Edits to a minibinder against a Paraburkholderia STY0301 family protein

The target was a STY0301 family protein from Paraburkholderia, possibly a single domain of it. Its binding site centred on a loop and the adjoining strand, with charged side chains nearby.

Target sequence: MVKSNLFAVAVIASLGAALTNQACATELTCLPSISVNESLSQPISQEWTPQVDTSPRFLQGITFFDDDPKKNASIVPTSDTALTGHDRIARWRFRSSGIPVWLGCRYEGTGIVLTRQLPASYKECQLVYGPDGVVKKISCD

Starting binder, a 65-residue minibinder: MPLRPPSDRPLPSLDEAIDYLRSLADVDAERDGDRKEGYAVHNGRTYYVEISKDGEQIRFVIQER

A model of the two together, with the target as the first chain:
């Protein structure tokens, strides 16, 4: 039965092409907390004694920068809609401009923002967040 | 607390974006087409502010002076 072998080969080739899934978003992660050393930038008189809180600083939120974070040019979400369970999803749709976008992770009680450049192939990102802005999931595609 | 744009809601127009800033700060800014530029005072601090719209993208530049 020669015909049955030809059908098997065609099916295998079709399945191989279908396994490359382009719909998969990439999950990004901010550190959930950071440790910060604080000190005065200039001396003060001896009548004062600094007391420094060494508690970890928890992730407060995210931002996306249009180009180098030093420019401090932030992109506002394109949309923000309710989900179930008191969560929300914010979306950013980026222009195809060749200018890189950066993720910024912001932390409570500090001015430190952890930034990293995103691949130019990312066209949009999403944030799922809960009550009080609790970051739950960051994804881009 | 520094002056920041929202990270969790859209602002669909330049007018709505400036109204957001004015809800938080004393803003003195001039409109120039699809761009608004000026200064804001927030909690005793002075910021250079620029808001621009490029397609659907609203962006804020906020820099303490």
């Amino acid at each position: 039965m020669v015909k049955s072998n030809l059908f098997a080969v065609a099916v295998i080739a079709s399945l191989g092409a279908a396994l490359t899934n382009q719909a998969c978003a990439t999950e990004l992660t901010c550190l959930p907390s950071i440790s910060v050393n604080e000190s005065l930038s200039q001396p003060i008189s001896q009548e004062w004694t600094p007391q420094v809180d060494t508690s970890p600083r928890f992730l407060q939120g995210i931002t996306f920068f249009d180009d180098d974070p030093k420019k401090n040019a932030s992109i506002v979400p394109t949309s923000d809609t309710a989900l179930t369970g008191h969560d929300r999803i914010a979306r950013w749709r980026f222009r195809s401009s060749g200018i890189p976008v950066w993720l910024g992770c912001r932390y409570e009680g500090t001015g430190i923002v952890l930034t990293r450049q995103l691949p130019a192939s990312y066209k949009e990102c999403q944030l799922v967040y809960g009550p009080d802005g609790v970051v739950k999931k960051i994804s881009c595609d | 607390m520094p002056l920041r744009p929202p990270s969790d809601r859209p602002l669909p127009s330049l007018d709505e974006a400036i109204d957001y800033l004015r809800s938080l700060a004393d803003v003195d800014a001039e409109r120039d087409g699809d761009r608004k530029e000026g200064y804001a005072v927030h909690n005793g601090r002075t910021y250079y502010v620029e808001i621009s719209k490029d397609g659907e993208q609203i962006r804020f530049v906020i820099q303490e002076r």

All structures and changes in binding were computational predictions, and none was confirmed by measurement.

In the starting model, the binder's fifth strand ran along the target loop, with binder Ile58 and Phe60 making backbone hydrogen bonds to target Val76 and Ser74. Binder Asp54, Glu56 and Arg59 formed salt bridges with target Arg95, Arg93 and Asp66, respectively, while the binder's N-terminal loop lay against target Val76, Ser79, Asp80 and Tyr129. Each trial edited the best binder so far, called the parent sequence, and was compared with it.

In trial 1, Asp8Glu/Gln57Met left predicted binding essentially unchanged. In the N-terminal loop, Glu8 still rested on target Tyr129 but lacked the backbone hydrogen bond that Asp8 had made to it. On the fifth strand, Met57 kept the glutamine's contact with target Ile75 and also reached target Arg95. A loss and a gain may have cancelled, and neither edit was kept.

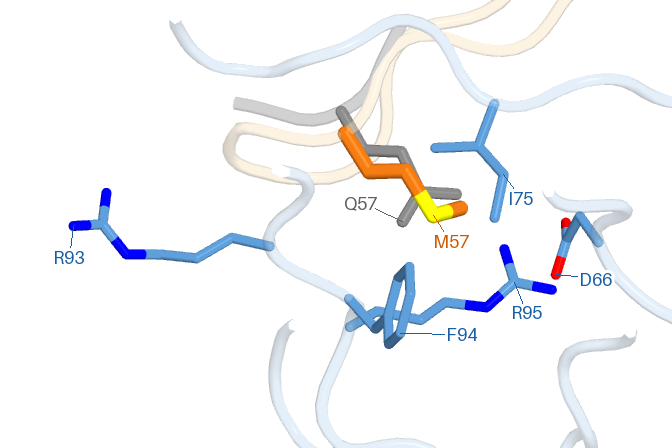
Gln57Met near target Asp66, Ile75 and Arg95, with the old side chain in gray, the new one in orange and target residues in blue. Throughout, dashed lines are the polar contacts of just the one model drawn; the text follows the consensus of the predictions, so the two can differ.

Trial 2 made Glu56Asp/Phe60Leu, and predicted affinity was lower. The variant could not be placed reliably on the target. Aspartate may have been too short to keep the salt bridge from binder position 56 to target Arg93, and leucine offered less surface than phenylalanine to target Val76. Either could have been responsible.

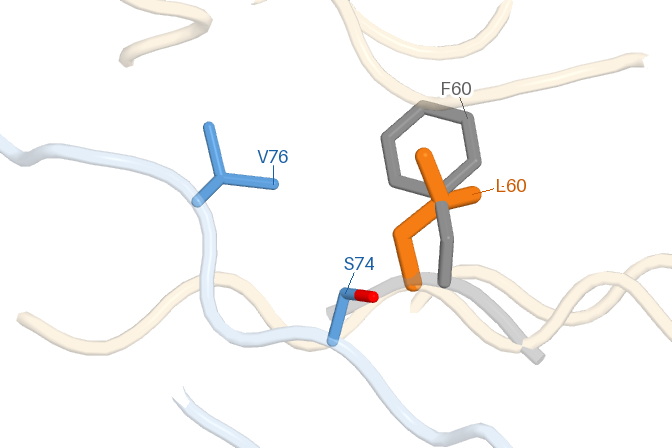
Phe60Leu beside target Ser74 and Val76.

With Arg59His in trial 3, the binder was predicted to bind more weakly. Arg59 had reached from the fifth strand to form a salt bridge with target Asp66. Histidine is shorter and mostly uncharged at neutral pH, so it probably could not replace that pairing, although the modelled complex was too uncertain to show this.

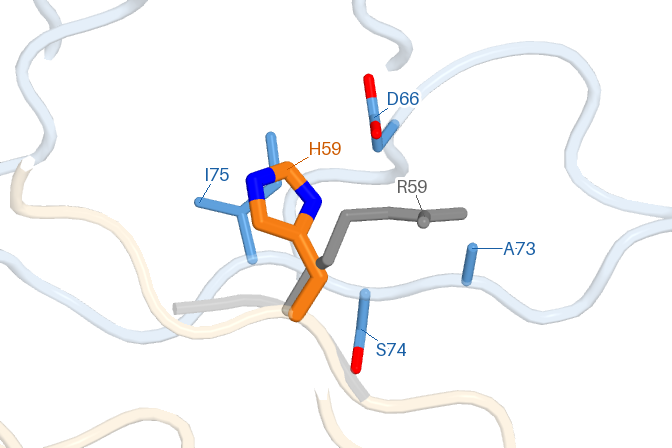
Arg59His with target Asp66, Ala73, Ser74 and Ile75.

Trial 4 combined Leu11Phe/Asp54Trp/Phe60Ser and greatly reduced predicted binding. No dependable binding arrangement emerged. Binder Leu11 and Phe60 had both pressed against target Val76, and the edits enlarged one while stripping the ring from the other. Tryptophan also removed the charge that had paired with target Arg95. The three effects could not be separated.

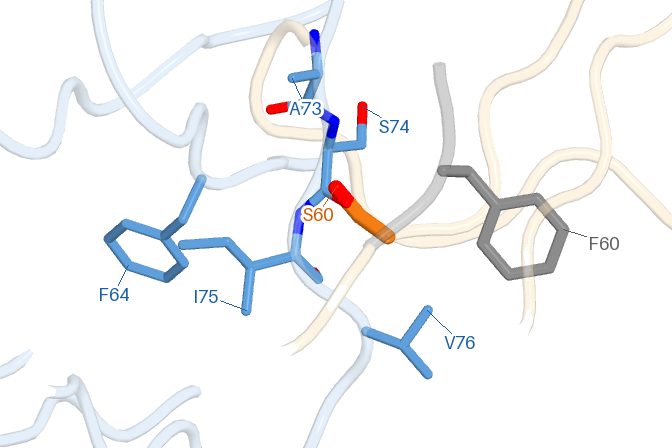
Phe60Ser near target Ser74 and Val76, with the variant overlaid on the parent's pose.

Pro6Met/Phe60Asn, in trial 5, gave a much lower predicted affinity, again without a trustworthy model of the complex. Binder Pro6 had only grazed target Pro77, though its ring may have stiffened the N-terminal loop. Asn60 put a small polar group where phenylalanine had covered target Val76. The result suggested a need for hydrophobic bulk at position 60, but Phe60 was never edited alone.

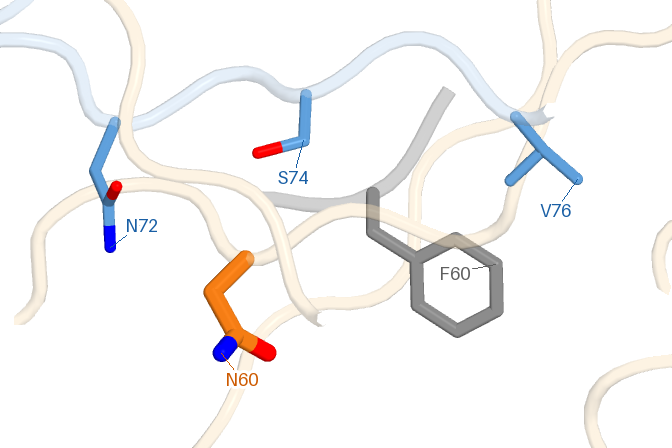
Phe60Asn near target Asn72, Ser74 and Val76, with the variant overlaid on the parent's pose.

In trial 6, Pro10Ala improved predicted binding. The proline had sat against target Ser79 and Asp80. Alanine stayed against Ser79 and made a backbone hydrogen bond to Asp80. Unlike proline, alanine has a backbone NH to donate, which plausibly explained the gain. This variant became the parent sequence.

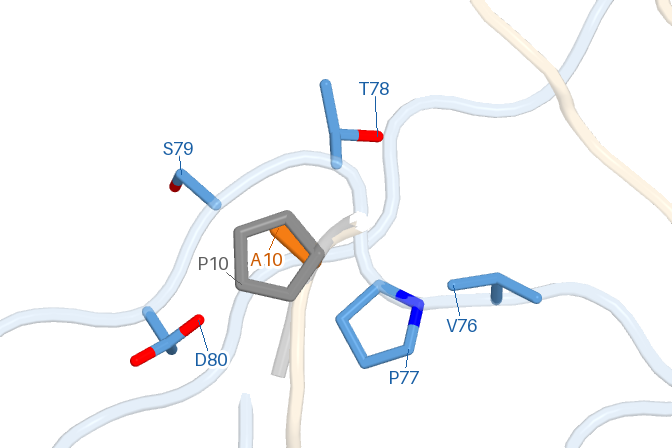
Pro10Ala beside target residues Val76 through Asp80.

Trial 7 introduced Pro5Asp/Arg9Lys, and predicted affinity fell. Where Pro5 had scarcely met target Ser74, Asp5 hydrogen-bonded to it and formed a salt bridge with target Arg106. However, Lys9 lost the arginine's light contact with target Asp80, binder Asp8 no longer packed against target Tyr129, and Ala10 gave up its hydrogen bond while gaining contact with target Pro77. The new polar contacts apparently did not compensate for changes along the loop.

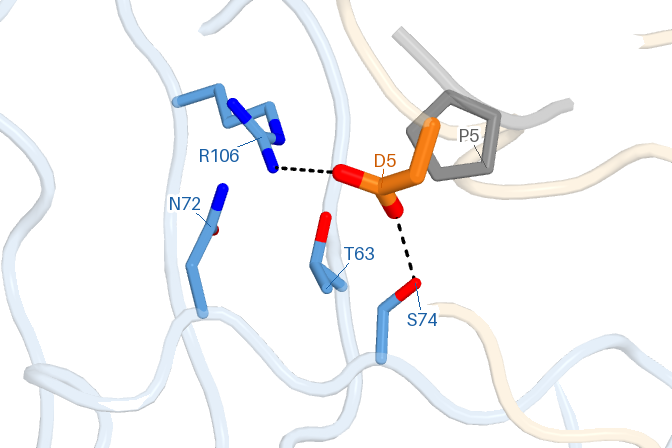
Pro5Asp with target Ser74 and Arg106 among its neighbours.

The Arg9His variant of trial 8 was predicted to bind more tightly. Histidine, like the arginine, only brushed target Val76, Pro77 and Asp80, but binder Ser7 gained a hydrogen bond to the backbone of target Ile62. The benefit may therefore have been indirect, through the way the loop settled. His9 was carried forward.

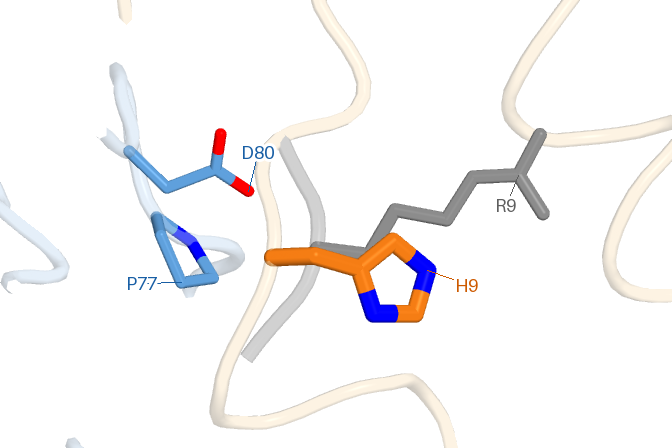
Arg9His next to target Pro77 and Asp80.

For Pro2Ala/His9Lys/Ile62His in trial 9, predicted binding was sharply reduced. Binder Pro2 had no lasting target contact and His9 only light ones, while the backbone of binder Ile62 had hydrogen-bonded to target Asn72. Histidine may have unsettled that end of the fifth strand, but the variant's placement was too uncertain to identify a cause.

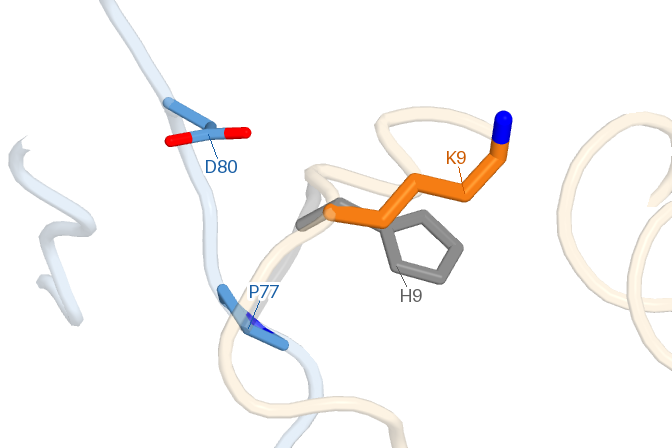
His9Lys next to target Pro77 and Asp80.

Trial 10 made Asp8Asn/Gln57Met/Gln63Asn, and predicted affinity was higher. Asn8 stayed on target Tyr129 without the backbone hydrogen bond. Met57 gave up the glutamine's hydrogen bond to the backbone of target Arg95 but lay against target Asp66, Ile75 and Arg95, a surface suited to a flexible nonpolar chain. Asn63 hydrogen-bonded to target Asn72, where glutamine had reached the backbone of target Lys71. Binder Ser7 switched its hydrogen bond to target Arg106, and Ala10 traded its own for contact with target Pro77. All three edits entered the parent sequence, with their individual shares unresolved by this trial.

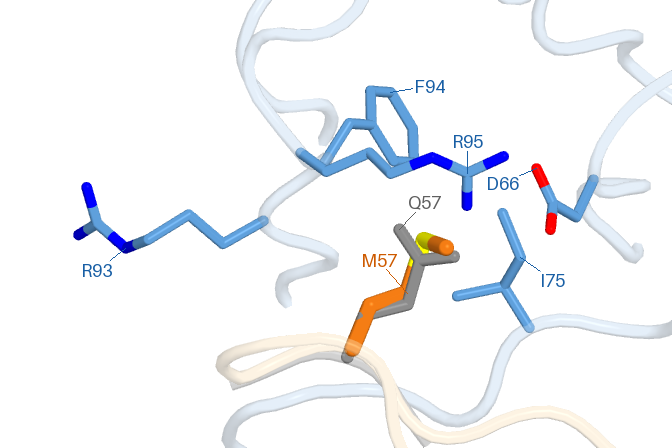
Gln57Met among target Asp66, Ile75, Arg93, Phe94 and Arg95.

Ile58Met reduced predicted binding in trial 11. Methionine preserved both the backbone hydrogen bond and the packing with target Val76, and binder Met57 gained contact with target Phe94, so the contacts did not explain the loss. Isoleucine's branched side chain favours a strand conformation and may have held this segment more firmly.

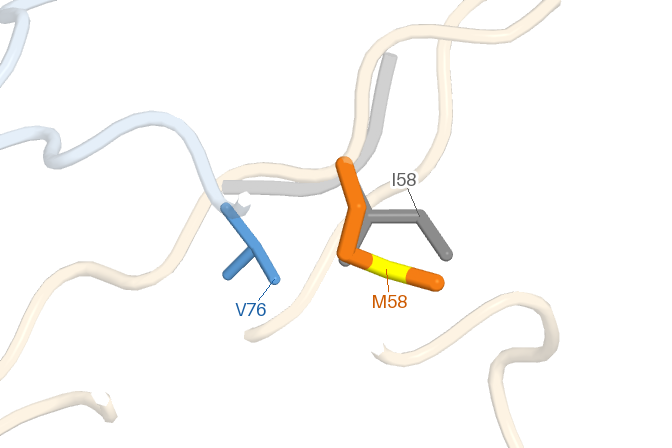
Ile58Met against target Val76.

In trial 12, the reversion Asn8Asp was predicted to bind more weakly. This was despite Asp8 staying against target Tyr129 and regaining the backbone hydrogen bond to it, and binder Asp54 recovering its packing on target Arg95. The edit alone showed a predicted preference for the neutral amide, perhaps because a carboxylate is costlier to shield from water beside an aromatic ring.

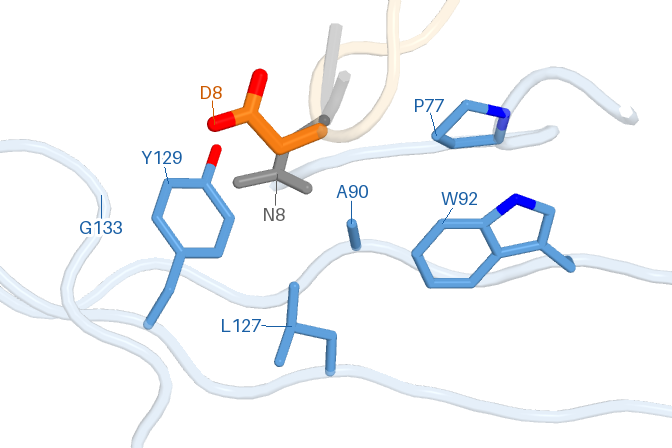
Asn8Asp with target Pro77, Trp92, Leu127 and Tyr129.

Trial 13 paired Asn8Asp/Asp54Ser, and predicted affinity was far lower. Asp8 again hydrogen-bonded to target Tyr129 through its backbone. On the fourth strand, Ser54 lost the salt bridge to target Arg95 and hardly reached it, and binder Ser7 lost its bond to target Arg106. The drop exceeded that for Asn8Asp alone, suggesting that serine was costly in this setting.

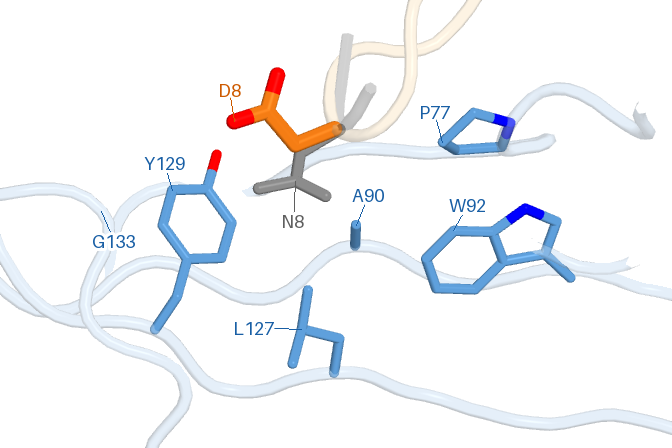
Asn8Asp near target Ala90, Leu127, Tyr129 and Gly133.

Pro5Asp/His9Lys/Asn63Gln lowered predicted affinity in trial 14. Asp5 lay against target Ser74 as proline had, this time without a salt bridge. Lys9 lost the faint contact with target Asp80, and Gln63 returned from target Asn72 to the backbone of target Lys71. These modest shifts did not single out one edit.

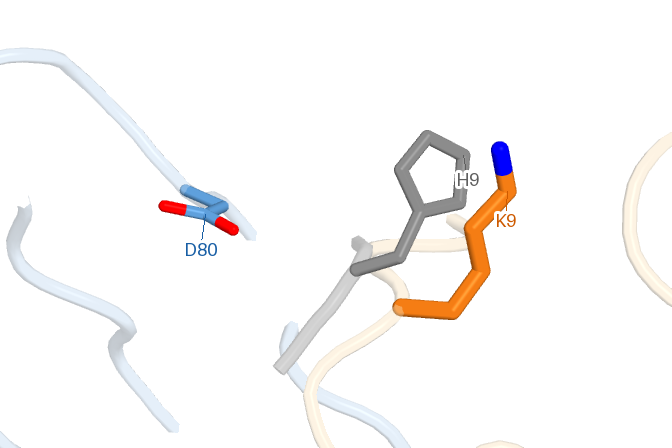
His9Lys near target Asp80.

With Lys36Phe/Asp54Ser in trial 15, predicted binding improved. Position 36, on the binder's second strand, had no persistent target contact before or after. Ser54 again gave up the salt bridge to target Arg95, while binder Arg59 gained contact with target Ala73. Phenylalanine may have steadied the binder's own sheet, but the contacts left the gain largely unexplained. Both edits were kept, and the Asp54 salt bridge appeared dispensable in this combination.

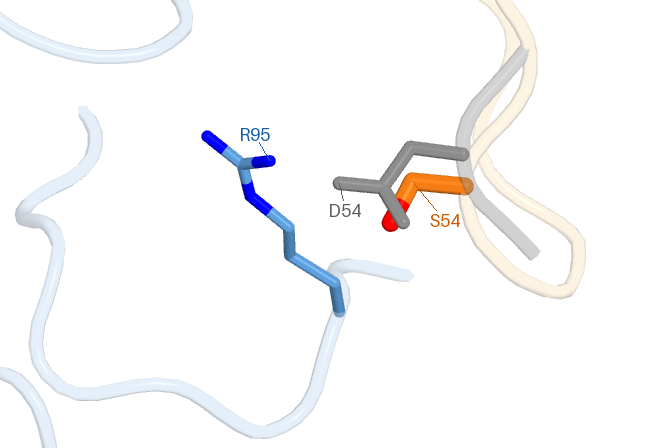
Asp54Ser near target Arg95.

The Ala10Arg/Ile58Asp variant of trial 16 was predicted to bind much more weakly. Arg10 kept alanine's contacts and added target Thr78, hydrogen-bonding to its backbone, while binder Asn8 gained contacts with target Ile62 and Leu127. Asp58 kept its backbone bond but placed a charge against the nonpolar target Val76. Binder Pro6 and Leu11 both lost their packing on that valine, and Leu11 lost its backbone bond to target Pro77. Disruption of this hydrophobic cluster, by either edit, probably outweighed the additions.

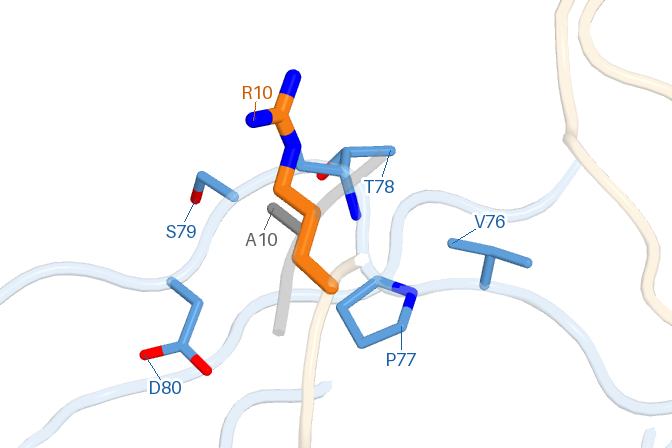
Ala10Arg along target residues Val76 through Asp80.

Trial 17 applied Asn8Asp to the updated parent sequence, and predicted binding was reduced. Asparagine had rested on target Tyr129, whereas aspartate made only glancing contact with Tyr129 and target Asp80. Binder Glu56 gained packing against target Arg93. A negative charge again seemed ill suited to position 8, possibly in part because the acidic Asp80 was nearby.

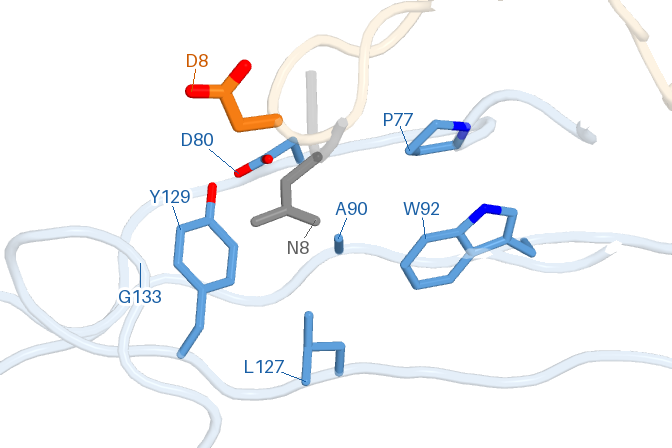
Asn8Asp with target Pro77, Asp80, Leu127 and Tyr129.

In trial 18, Pro2Ala/Pro5Asp/Asn8Asp gave a lower predicted affinity. Position 2 remained without a steady partner and Asp5 stayed against target Ser74, but Asp8 had no stable target contact at all. Binder Arg59 lost target Ala73, while Glu56 and Met57 gained packing on target Arg93 and Phe94. Asn8Asp may have been enough to cause the decline, though removing two prolines could also have loosened the loop.

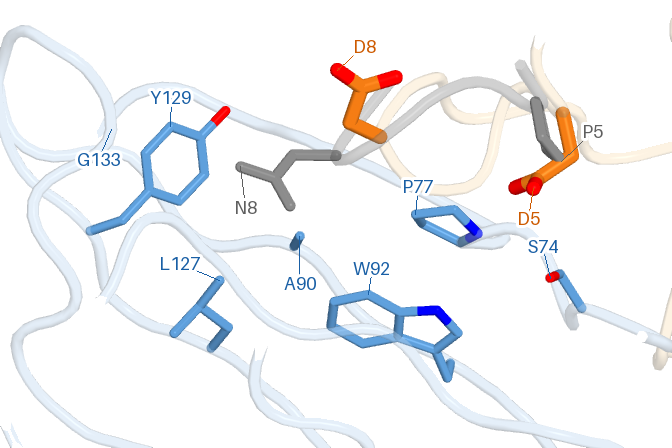
Asn8Asp and Pro5Asp with target Ser74, Pro77, Leu127 and Tyr129.

The best design came from trial 15 and carried Asp8Asn/Arg9His/Pro10Ala/Lys36Phe/Asp54Ser/Gln57Met/Gln63Asn. It was predicted to bind much more tightly than the starting binder, and its interface was modelled with confidence.

Final binder sequence: MPLRPPSNHALPSLDEAIDYLRSLADVDAERDGDRFEGYAVHNGRTYYVEISKSGEMIRFVINER

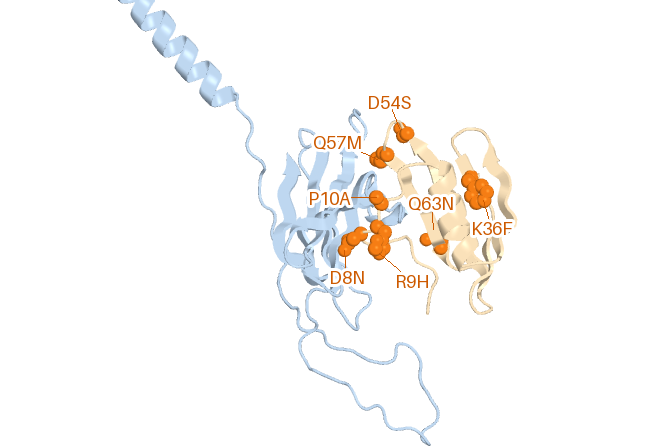
The final complex, with the target in pale blue, the binder in pale orange and side chains that differ from the start as orange spheres.

For this target, the predictions favoured a binder strand paired with the backbone at target Ser74 and Val76, and a hydrophobic cluster around Val76 built from binder Pro6, Leu11, a branched Ile58 and an aromatic Phe60. They favoured a long positive side chain at binder position 59 for target Asp66. The best design also kept Glu56 paired with target Arg93, laid Met57 across target Ile75 and Arg95, and used Asn63 to hydrogen-bond to target Asn72, although these residues were not tested singly. In the binder's N-terminal loop, single edits supported neutral asparagine at position 8 against target Tyr129, histidine over arginine at 9, and alanine over proline at 10 beside target Ser79 and Asp80.

The predictions argued against aspartate at binder position 8, methionine at 58 and histidine at 59. With less certainty, since they appeared only in combinations, they also disfavoured smaller or polar replacements for Phe60, aspartate at 5 or 58, lysine at 9 and arginine at 10. Added hydrogen bonds or salt bridges were not enough to raise predicted affinity when the packing around target Val76 or Tyr129 was lost.